# Mutating an antibody Fv against rubredoxin

The target is rubredoxin from Gammaproteobacteria: MNTVVKEETSATTTADLGPRMQCSVCQWIYDPAKGEPMQDVAPGTPWSEVPDNFLCPECSLGKDVFEELASEQNE

The starting Fv, numbered sequentially along each chain: VH: EVKLVESGGGLVQPGGSLSLSCAASGFTFGDYFMTWVRQPPGKALEWLALILRESLNYTTEYSASVKGRFTISRDNSQSILYLQMNALRAEDSATYYCTRVLEGYMAFAYWGQGTTLTVSS VL: DIQMTQSPASLSVSVGETVTITCRATKNVAEALAWYQQKQGRSPQLLVYAADELADGVPSRFSGSGSGTQFSLRINSLQSEDFGNYYCQHDYTLPFTFGGGTKLEIK

Computed backbone of the complex, before any changes:
């Protein structure tokens, strides 16, 4: 038997990486799916795992200026 | 090479207004963040205002001590940075410096020679 | 706001000595820490950025160190042109704040 039956939104997301984060000063968006490889932050890195010395690539301010980008169900 | 020259300082009564200018040369002005920093006589430095580069729409930020009273602006065609100062107080008396921010950081790499504002009754 | 505390407020030393000035932040600023020199009657000049990177043209007798909340500027083999005031500044977040300064005087 190889049938798997799903009832509801048995959501198996490929990346539950948490929210995107937006710089409150210059509006640049950190997308966990993209990371920031130039600062050794690999794609797939949640914001909580981004190092303290991370700087916004556009305005060079640290993590404190970033705010959770509000998103409803992505649709 | 990089040069910043402030002007417009002077003597003003409390409640008055004054506009400072900073003439910039030796670099592509619109590509850099710029700030104003002040220093009261014999005291430490205080950052006042930040204006971002053209590609970031010249977004501005202010210290709490001047927000609502001071306005930073820039004219990229003339390479001039401005600071409009309103509702001046005695504690605004200082030497005012314009600075160019270091690329990739928020340290202040180049400074003008300063212009002095005295607010006195 | 993040407060920066410098020590000592002043010191009197002789040419050729080694000095260390410290700066403490009330909150973690990672490596986002700069040092400035200001000679009497002059504007500030950037010495160090990113805690330990020397600005262009700054002599190698200057060095910065530290991270987080504790930082130091060291001047080896002090020269007569090094006397003046020194300020630290964090550039991690807004507002940017400066330390109260350290006056370095000839003994």
């Amino acid at each position: 038997m190889n049938t798997v039956v799903k009832e509801e939104t048995s959501a198996t997301t490929t990346a539950d990486l948490g929210p995107r984060m937006q710089c409150s000063v210059c509006q640049w968006i950190y997308d966990p799916a993209k990371g920031e490889p130039m600062q050794d932050v690999a794609p797939g890195t949640p914001w909580s795992e981004v190092p303290d010395n991370f700087l916004c690539p556009e305005c060079s301010l640290g993590k404190d200026v970033f705010e959770e980008l509000a998103s409803e169900q992505n649709e | 090479e990089v040069k910043l020259v402030e002007s417009g300082g002077g003597l003003v009564q409390p409640g008055g207004s004054l506009s400072l200018s900073c003439a910039a040369s030796g670099f592509t002005f619109g590509d850099y963040f710029m700030t104003w920093v002040r220093q009261p006589p014999g005291k430490a430095l205080e950052w006042l205002a930040l204006i971002l580069r053209e590609s970031l729409n010249y977004t501005t930020e202010y210290s709490a001590s001047v927000k609502g009273r001071f306005t930073i602006s820039r004219d990229n065609s003339q390479s001039i940075l401005y600071l409009q100062m309103n509702a001046l107080r005695a504690e605004d008396s200082a030497t005012y410096y314009c600075t160019r921010v270091l690329e990739g950081y928020m340290a202040f790499a180049y400074w003008g020679q300063g212009t002095t504002l005295t607010v006195s009754s | 706001d993040i407060q920066m505390t410098q020590s000592p407020a002043s010191l009197s030393v002789s040419v050729g000595e080694t000095v260390t000035i410290t700066c403490r932040a009330t909150k973690n600023v990672a490596e986002a820490l700069a040092w400035y020199q200001q000679k009497q009657g002059r504007s500030p000049q950037l010495l160090v950025y990113a805690a330990d990177e020397l600005a262009d043209g700054v002599p190698s007798r200057f060095s910065g160190s530290g991270s987080g909340t504790q930082f130091s500027l060291r001047i080896n083999s002090l020269q007569s042109e090094d006397f003046g005031n020194y300020y630290c500044q964090h550039d991690y977040t807004l507002p940017f704040t400066f330390g109260g300064g350290t006056k370095l005087e000839i003994k």

All structures and binding effects here are computed predictions that have not been tested by experiment.

## 1. Heavy-chain F33L

What happens when F33L puts a smaller side chain in CDR-H1?

The mutant ranks far lower than the starting design, which remains the template, the best design so far. Heavy-chain F33 rests against target C59, whereas leucine only grazes target V25. Heavy-chain M106 also loses target S60, and light-chain L94 loses target L61, suggesting that the ring helps seat neighbouring loops.

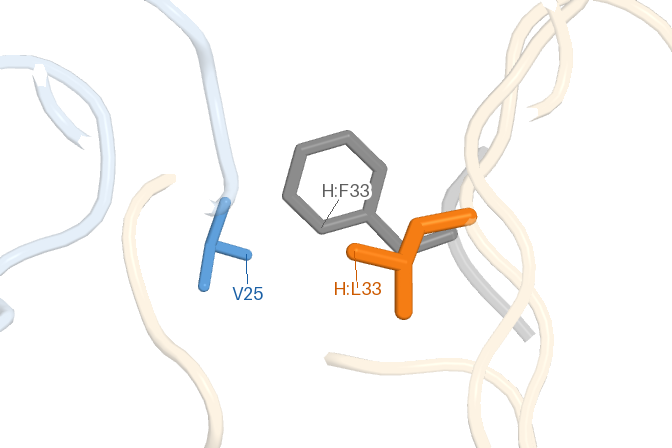
Heavy-chain F33L near target V25, with the old binder laid onto the new pose, the old side chain gray, the new one orange and target residues blue. Dashes in these pictures mark polar contacts in a single prediction; the description keeps to bonds found in a majority of the models.

## 2. Light-chain Y92E

How does the interface respond when Y92E replaces a CDR-L3 ring with an acid?

The ranking is essentially unchanged, and the template stays. Glutamate preserves the backbone-to-backbone hydrogen bond with target G62, which needs no particular side chain. It adds a hydrogen bond to the backbone of target D64 but brings negative charge near that aspartate, so gain and repulsion may cancel.

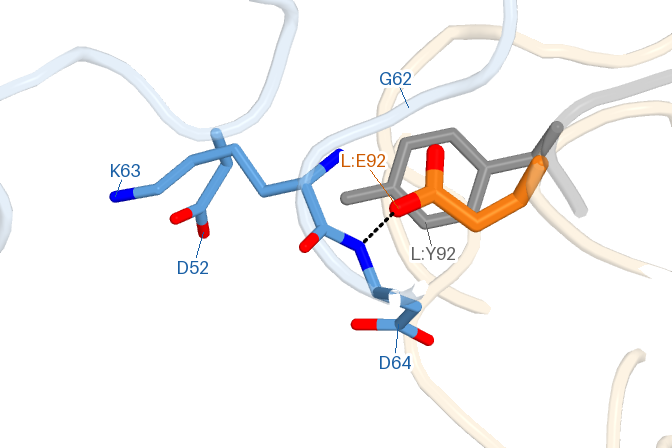
Light-chain Y92E with target D52, G62, K63 and D64.

## 3. Heavy-chain F33W

What does the larger ring of F33W do in CDR-H1?

It is expected to hurt badly and is dropped. Tryptophan reaches target V25 and C26 as well as C59, but heavy-chain R53 loses its hydrogen bond to the backbone of target E58, and heavy-chain L56 loses contact with that glutamate. The added bulk may shift how the antibody sits.

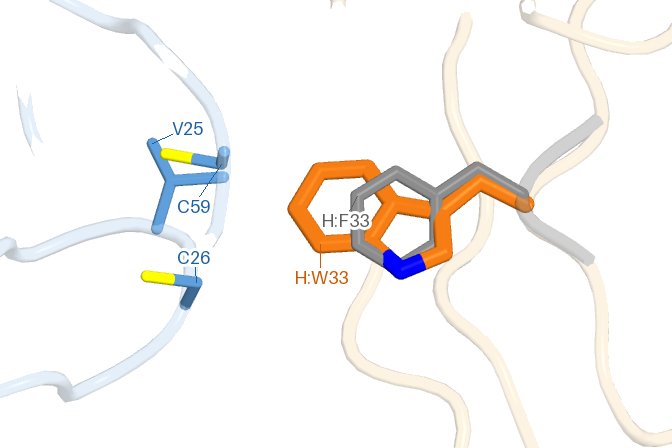
Heavy-chain F33W with target V25, C26 and C59, the old binder laid onto the new pose.

## 4. Heavy-chain L56H

How does L56H, with its polar ring, fare in CDR-H2?

The modelled interface deteriorates, so leucine stays. Heavy-chain L56 lies against target C26 and E58, while histidine keeps only C26. Nearby, heavy-chain R53 loses its salt bridge and hydrogen bond to target E58. A branched aliphatic side chain plausibly fits this spot better than a flat, polar one.

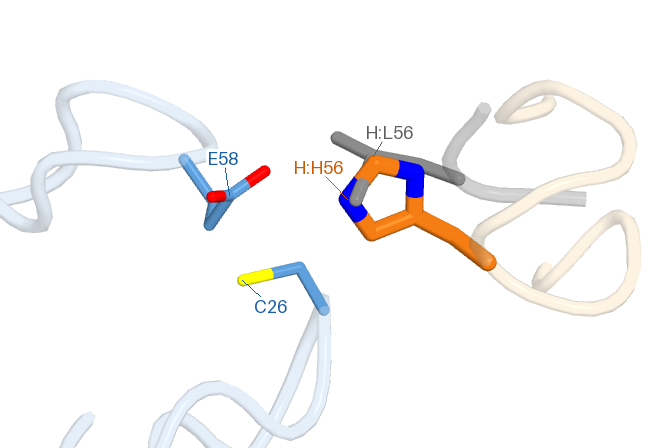
Heavy-chain L56H beside target C26 and E58.

## 5. Heavy-chain F33L and light-chain E31D

What follows when F33L in CDR-H1 is paired with E31D in CDR-L1?

This mutant ranks lower, and neither mutation is kept. The leucine loses target C59 and finds no stable partner, while the aspartate skims target N53 just as glutamate does. The penalty is milder than for F33L alone, so E31D may soften it, though the contacts do not make clear how.

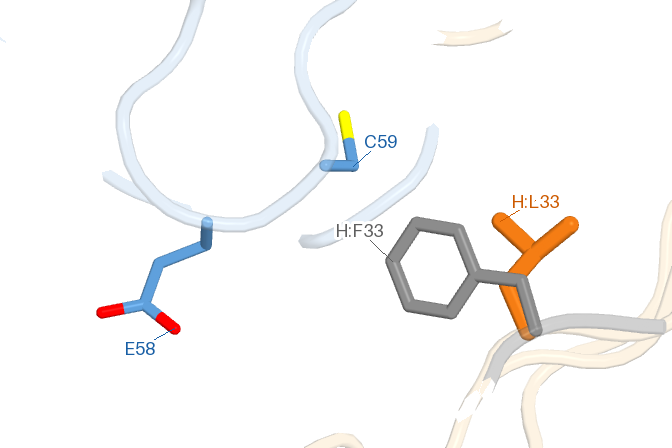
Heavy-chain F33L with target E58 and C59.

## 6. Light-chain F96P

What is the effect of F96P, which places proline in CDR-L3?

The modelled interface deteriorates sharply, and the template is retained. Light-chain F96 makes a hydrophobic contact with target L61 that proline does not replace. Despite some new contacts elsewhere, heavy-chain F33 loses target C59 and CDR-H2 loses contacts with target E58. Both the missing ring and proline's backbone constraint could contribute.

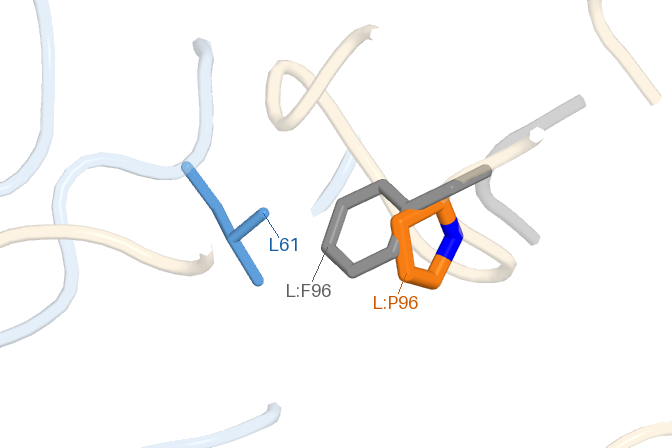
Light-chain F96P near target L61.

## 7. Light-chain T93M

What comes of lengthening a CDR-L3 side chain with T93M?

The mutant ranks higher and becomes the template. Threonine only brushes target L61, D64 and V65, whereas the flexible methionine settles against D64. Neighbouring light-chain Y92 trades its hydrogen bond to the backbone of target K63 for bonds to the backbone and side chain of target D64. The benefit probably comes from a closer fit around this aspartate.

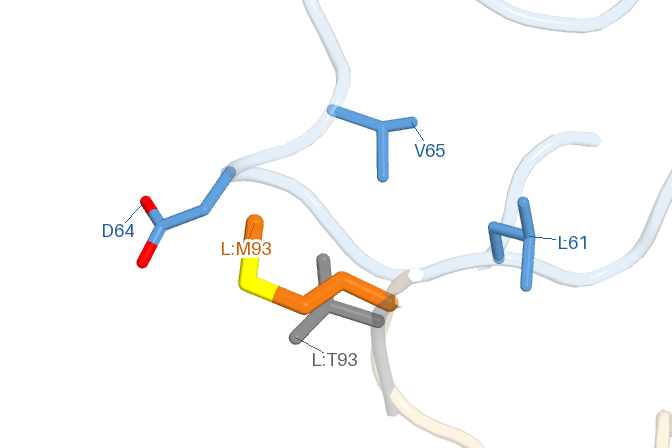
Light-chain T93M with target L61, D64 and V65.

## 8. Light-chain Y92W

With methionine next door, how does Y92W perform in CDR-L3?

The modelled interface improves, and Y92W joins T93M in the template. Tryptophan keeps the contacts with target G62 and D64, including hydrogen bonds to the G62 backbone and D64 side chain, and extends over target L55 and K63. The bond to the backbone of target D64 disappears, but the broader ring's coverage seems to outweigh that loss.

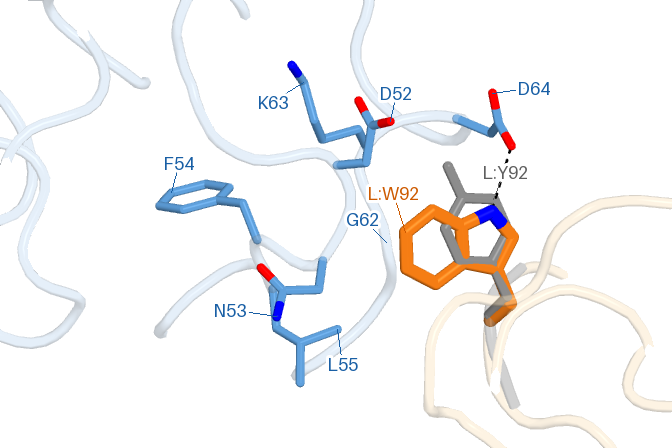
Light-chain Y92W among target D52, N53, F54, L55, G62, K63 and D64.

## 9. Heavy-chain R53K

Does it matter if R53K exchanges one positive residue for another in CDR-H2?

The mutant ranks about level with the template and is not adopted. Arginine forms a salt bridge with target E58 and a hydrogen bond to its backbone, while lysine makes no lasting contact. These interactions apparently add little here, perhaps because water competes for the charged groups. Their loss may therefore not explain the heavy-chain L56H result.

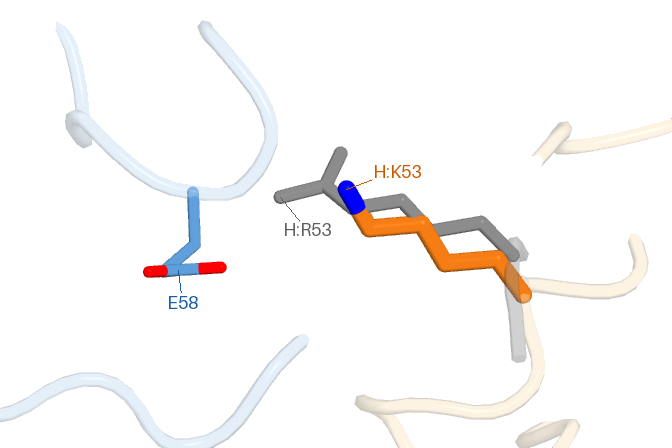
Heavy-chain R53K near target E58.

## 10. Heavy-chain L56N and light-chain F96R

What if L56N in CDR-H2 and F96R in CDR-L3 make two hydrophobic positions polar?

Together they are expected to hurt greatly, and both are discarded. Asparagine touches and hydrogen-bonds to target E58 but gives up target C26, and arginine loses the ring's contact with target L61. A charge is a poor partner for leucine, and the loss echoes light-chain F96P, but neither mutation is tested alone.

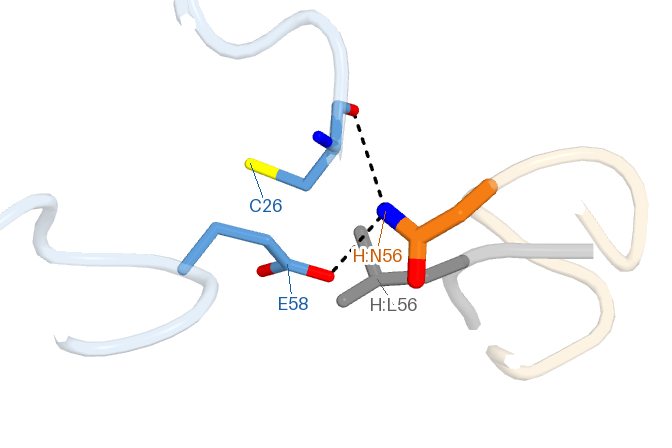
Heavy-chain L56N with target C26 and E58.

## 11. Heavy-chain T59I and light-chain E31T

Where does a mutant with T59I in CDR-H2 and E31T in CDR-L1 rank?

It ranks about the same, leaving the template as it is. Heavy-chain position 59 goes from a glancing touch on target V25 to a firmer contact with target C26, while light-chain position 31 loses its faint contact with target N53. Either both changes are minor or they offset each other.

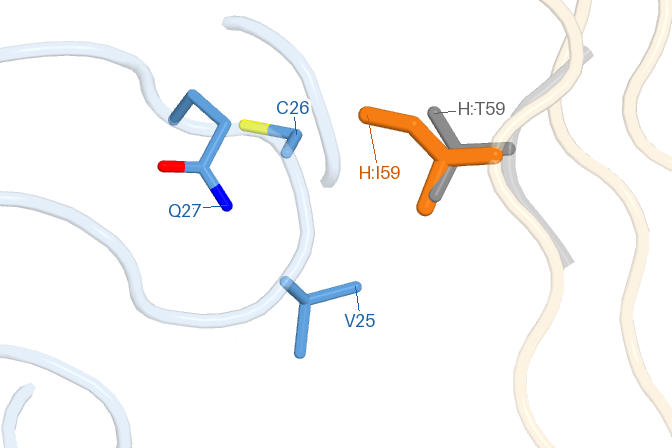
Heavy-chain T59I with target V25, C26 and Q27.

## 12. Light-chain N28R

What does N28R do by adding positive charge to CDR-L1?

It is expected to make little difference and is not carried forward. In the template, asparagine lies at the very edge of contact with target D64. Arginine reaches target D52 but forms no salt bridge, which may be why the opposite charges bring no clear gain.

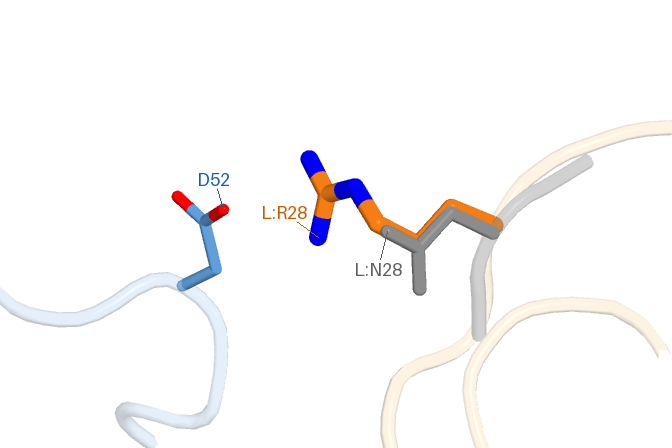
Light-chain N28R near target D52.

## 13. Heavy-chain L56I

How does CDR-H2 respond when L56I moves a side-chain branch?

The modelled interface holds steady, and the template keeps leucine. Isoleucine meets the same target residues, C26 and E58. Set beside the histidine result, this suggests that aliphatic character matters more here than the exact branching.

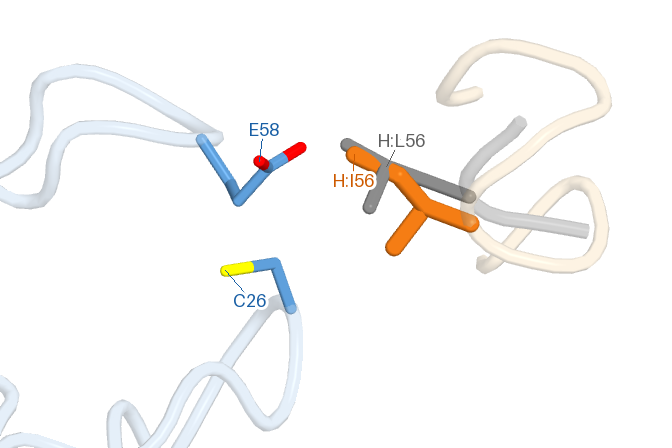
Heavy-chain L56I beside target C26 and E58.

## 14. Light-chain A30H and D91V

What results from combining A30H in CDR-L1 with D91V in CDR-L3?

The pair is expected to help, and both enter the template. Alanine contacts only target N53, whereas histidine spans D52 and N53. Valine, like the aspartate before it, just grazes target S60 and L61, but it removes a negative charge near a leucine on an acidic target.

CDR-H3 also adjusts: heavy-chain Y105 now meets target S60, and the backbone hydrogen bond to that serine passes from heavy-chain G104 to M106. Meanwhile, heavy-chain L56 loses target C26, and heavy-chain R53 loses its bond to the backbone of target E58. Neither mutation can be credited individually.

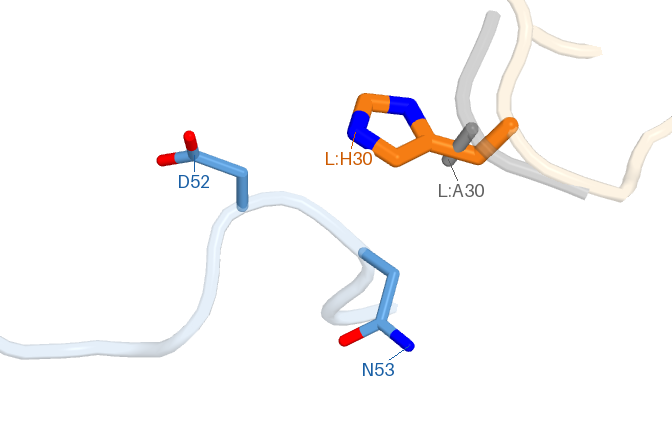
Light-chain A30H with target D52 and N53.

## 15. Heavy-chain L50Q

What happens when L50Q introduces an amide into CDR-H2?

The mutant ranks far lower and is set aside. Leucine makes only marginal contact with target V25, yet with glutamine the antibody cannot be placed reliably on the target. Direct contacts do not explain this, though leucine may support the surrounding loops from beneath.

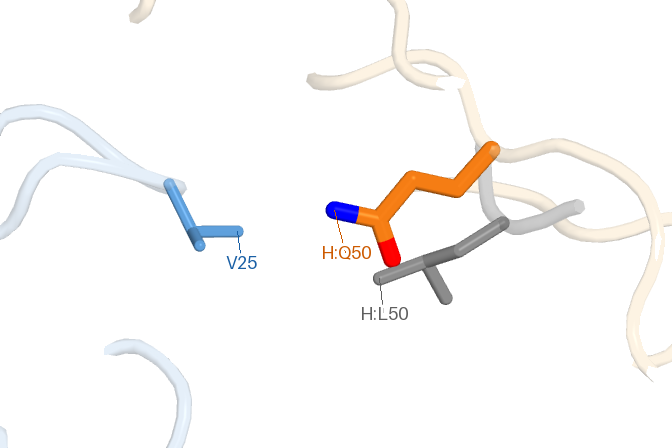
Heavy-chain L50Q near target V25.

## The resulting design

Mutant 14 is the best overall, carrying light-chain A30H, D91V, Y92W and T93M with an unchanged heavy chain. It ranks far higher than the starting design, and its interface is predicted with confidence.

Its sequence: VH: EVKLVESGGGLVQPGGSLSLSCAASGFTFGDYFMTWVRQPPGKALEWLALILRESLNYTTEYSASVKGRFTISRDNSQSILYLQMNALRAEDSATYYCTRVLEGYMAFAYWGQGTTLTVSS VL: DIQMTQSPASLSVSVGETVTITCRATKNVHEALAWYQQKQGRSPQLLVYAADELADGVPSRFSGSGSGTQFSLRINSLQSEDFGNYYCQHVWMLPFTFGGGTKLEIK

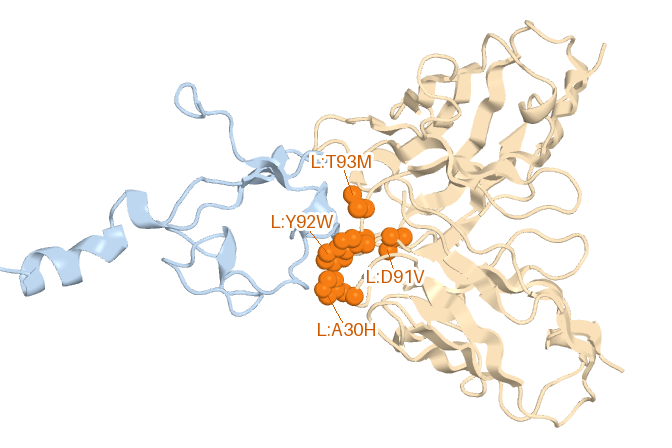
The whole final complex, with the target pale blue, the binder pale orange and side chains that differ from the start as orange spheres.

## What this target wants from a binder

The predictions favor a CDR-L3 that fits closely along target L61 to D64. That means phenylalanine at light-chain 96 against target L61, methionine at light-chain 93 against target D64, and tryptophan at light-chain 92, covering target N53, L55, G62 and D64 while hydrogen-bonding to the last two. Histidine at light-chain 30, facing target D52 and N53, is favored together with valine at light-chain 91.

On the heavy chain, the favored design keeps F33 against target C59, L52 against target C26, and Y105 and M106 around target S60 and L61. Heavy-chain position 56 accepts leucine or isoleucine, and the salt bridge from heavy-chain R53 to target E58 appears dispensable.

The predictions argue against shrinking or enlarging heavy-chain F33, replacing the ring of light-chain F96, or putting polar residues at heavy-chain 50 and 56. They favor preserving these hydrophobic residues while extending the light chain's fit around target G62 and D64.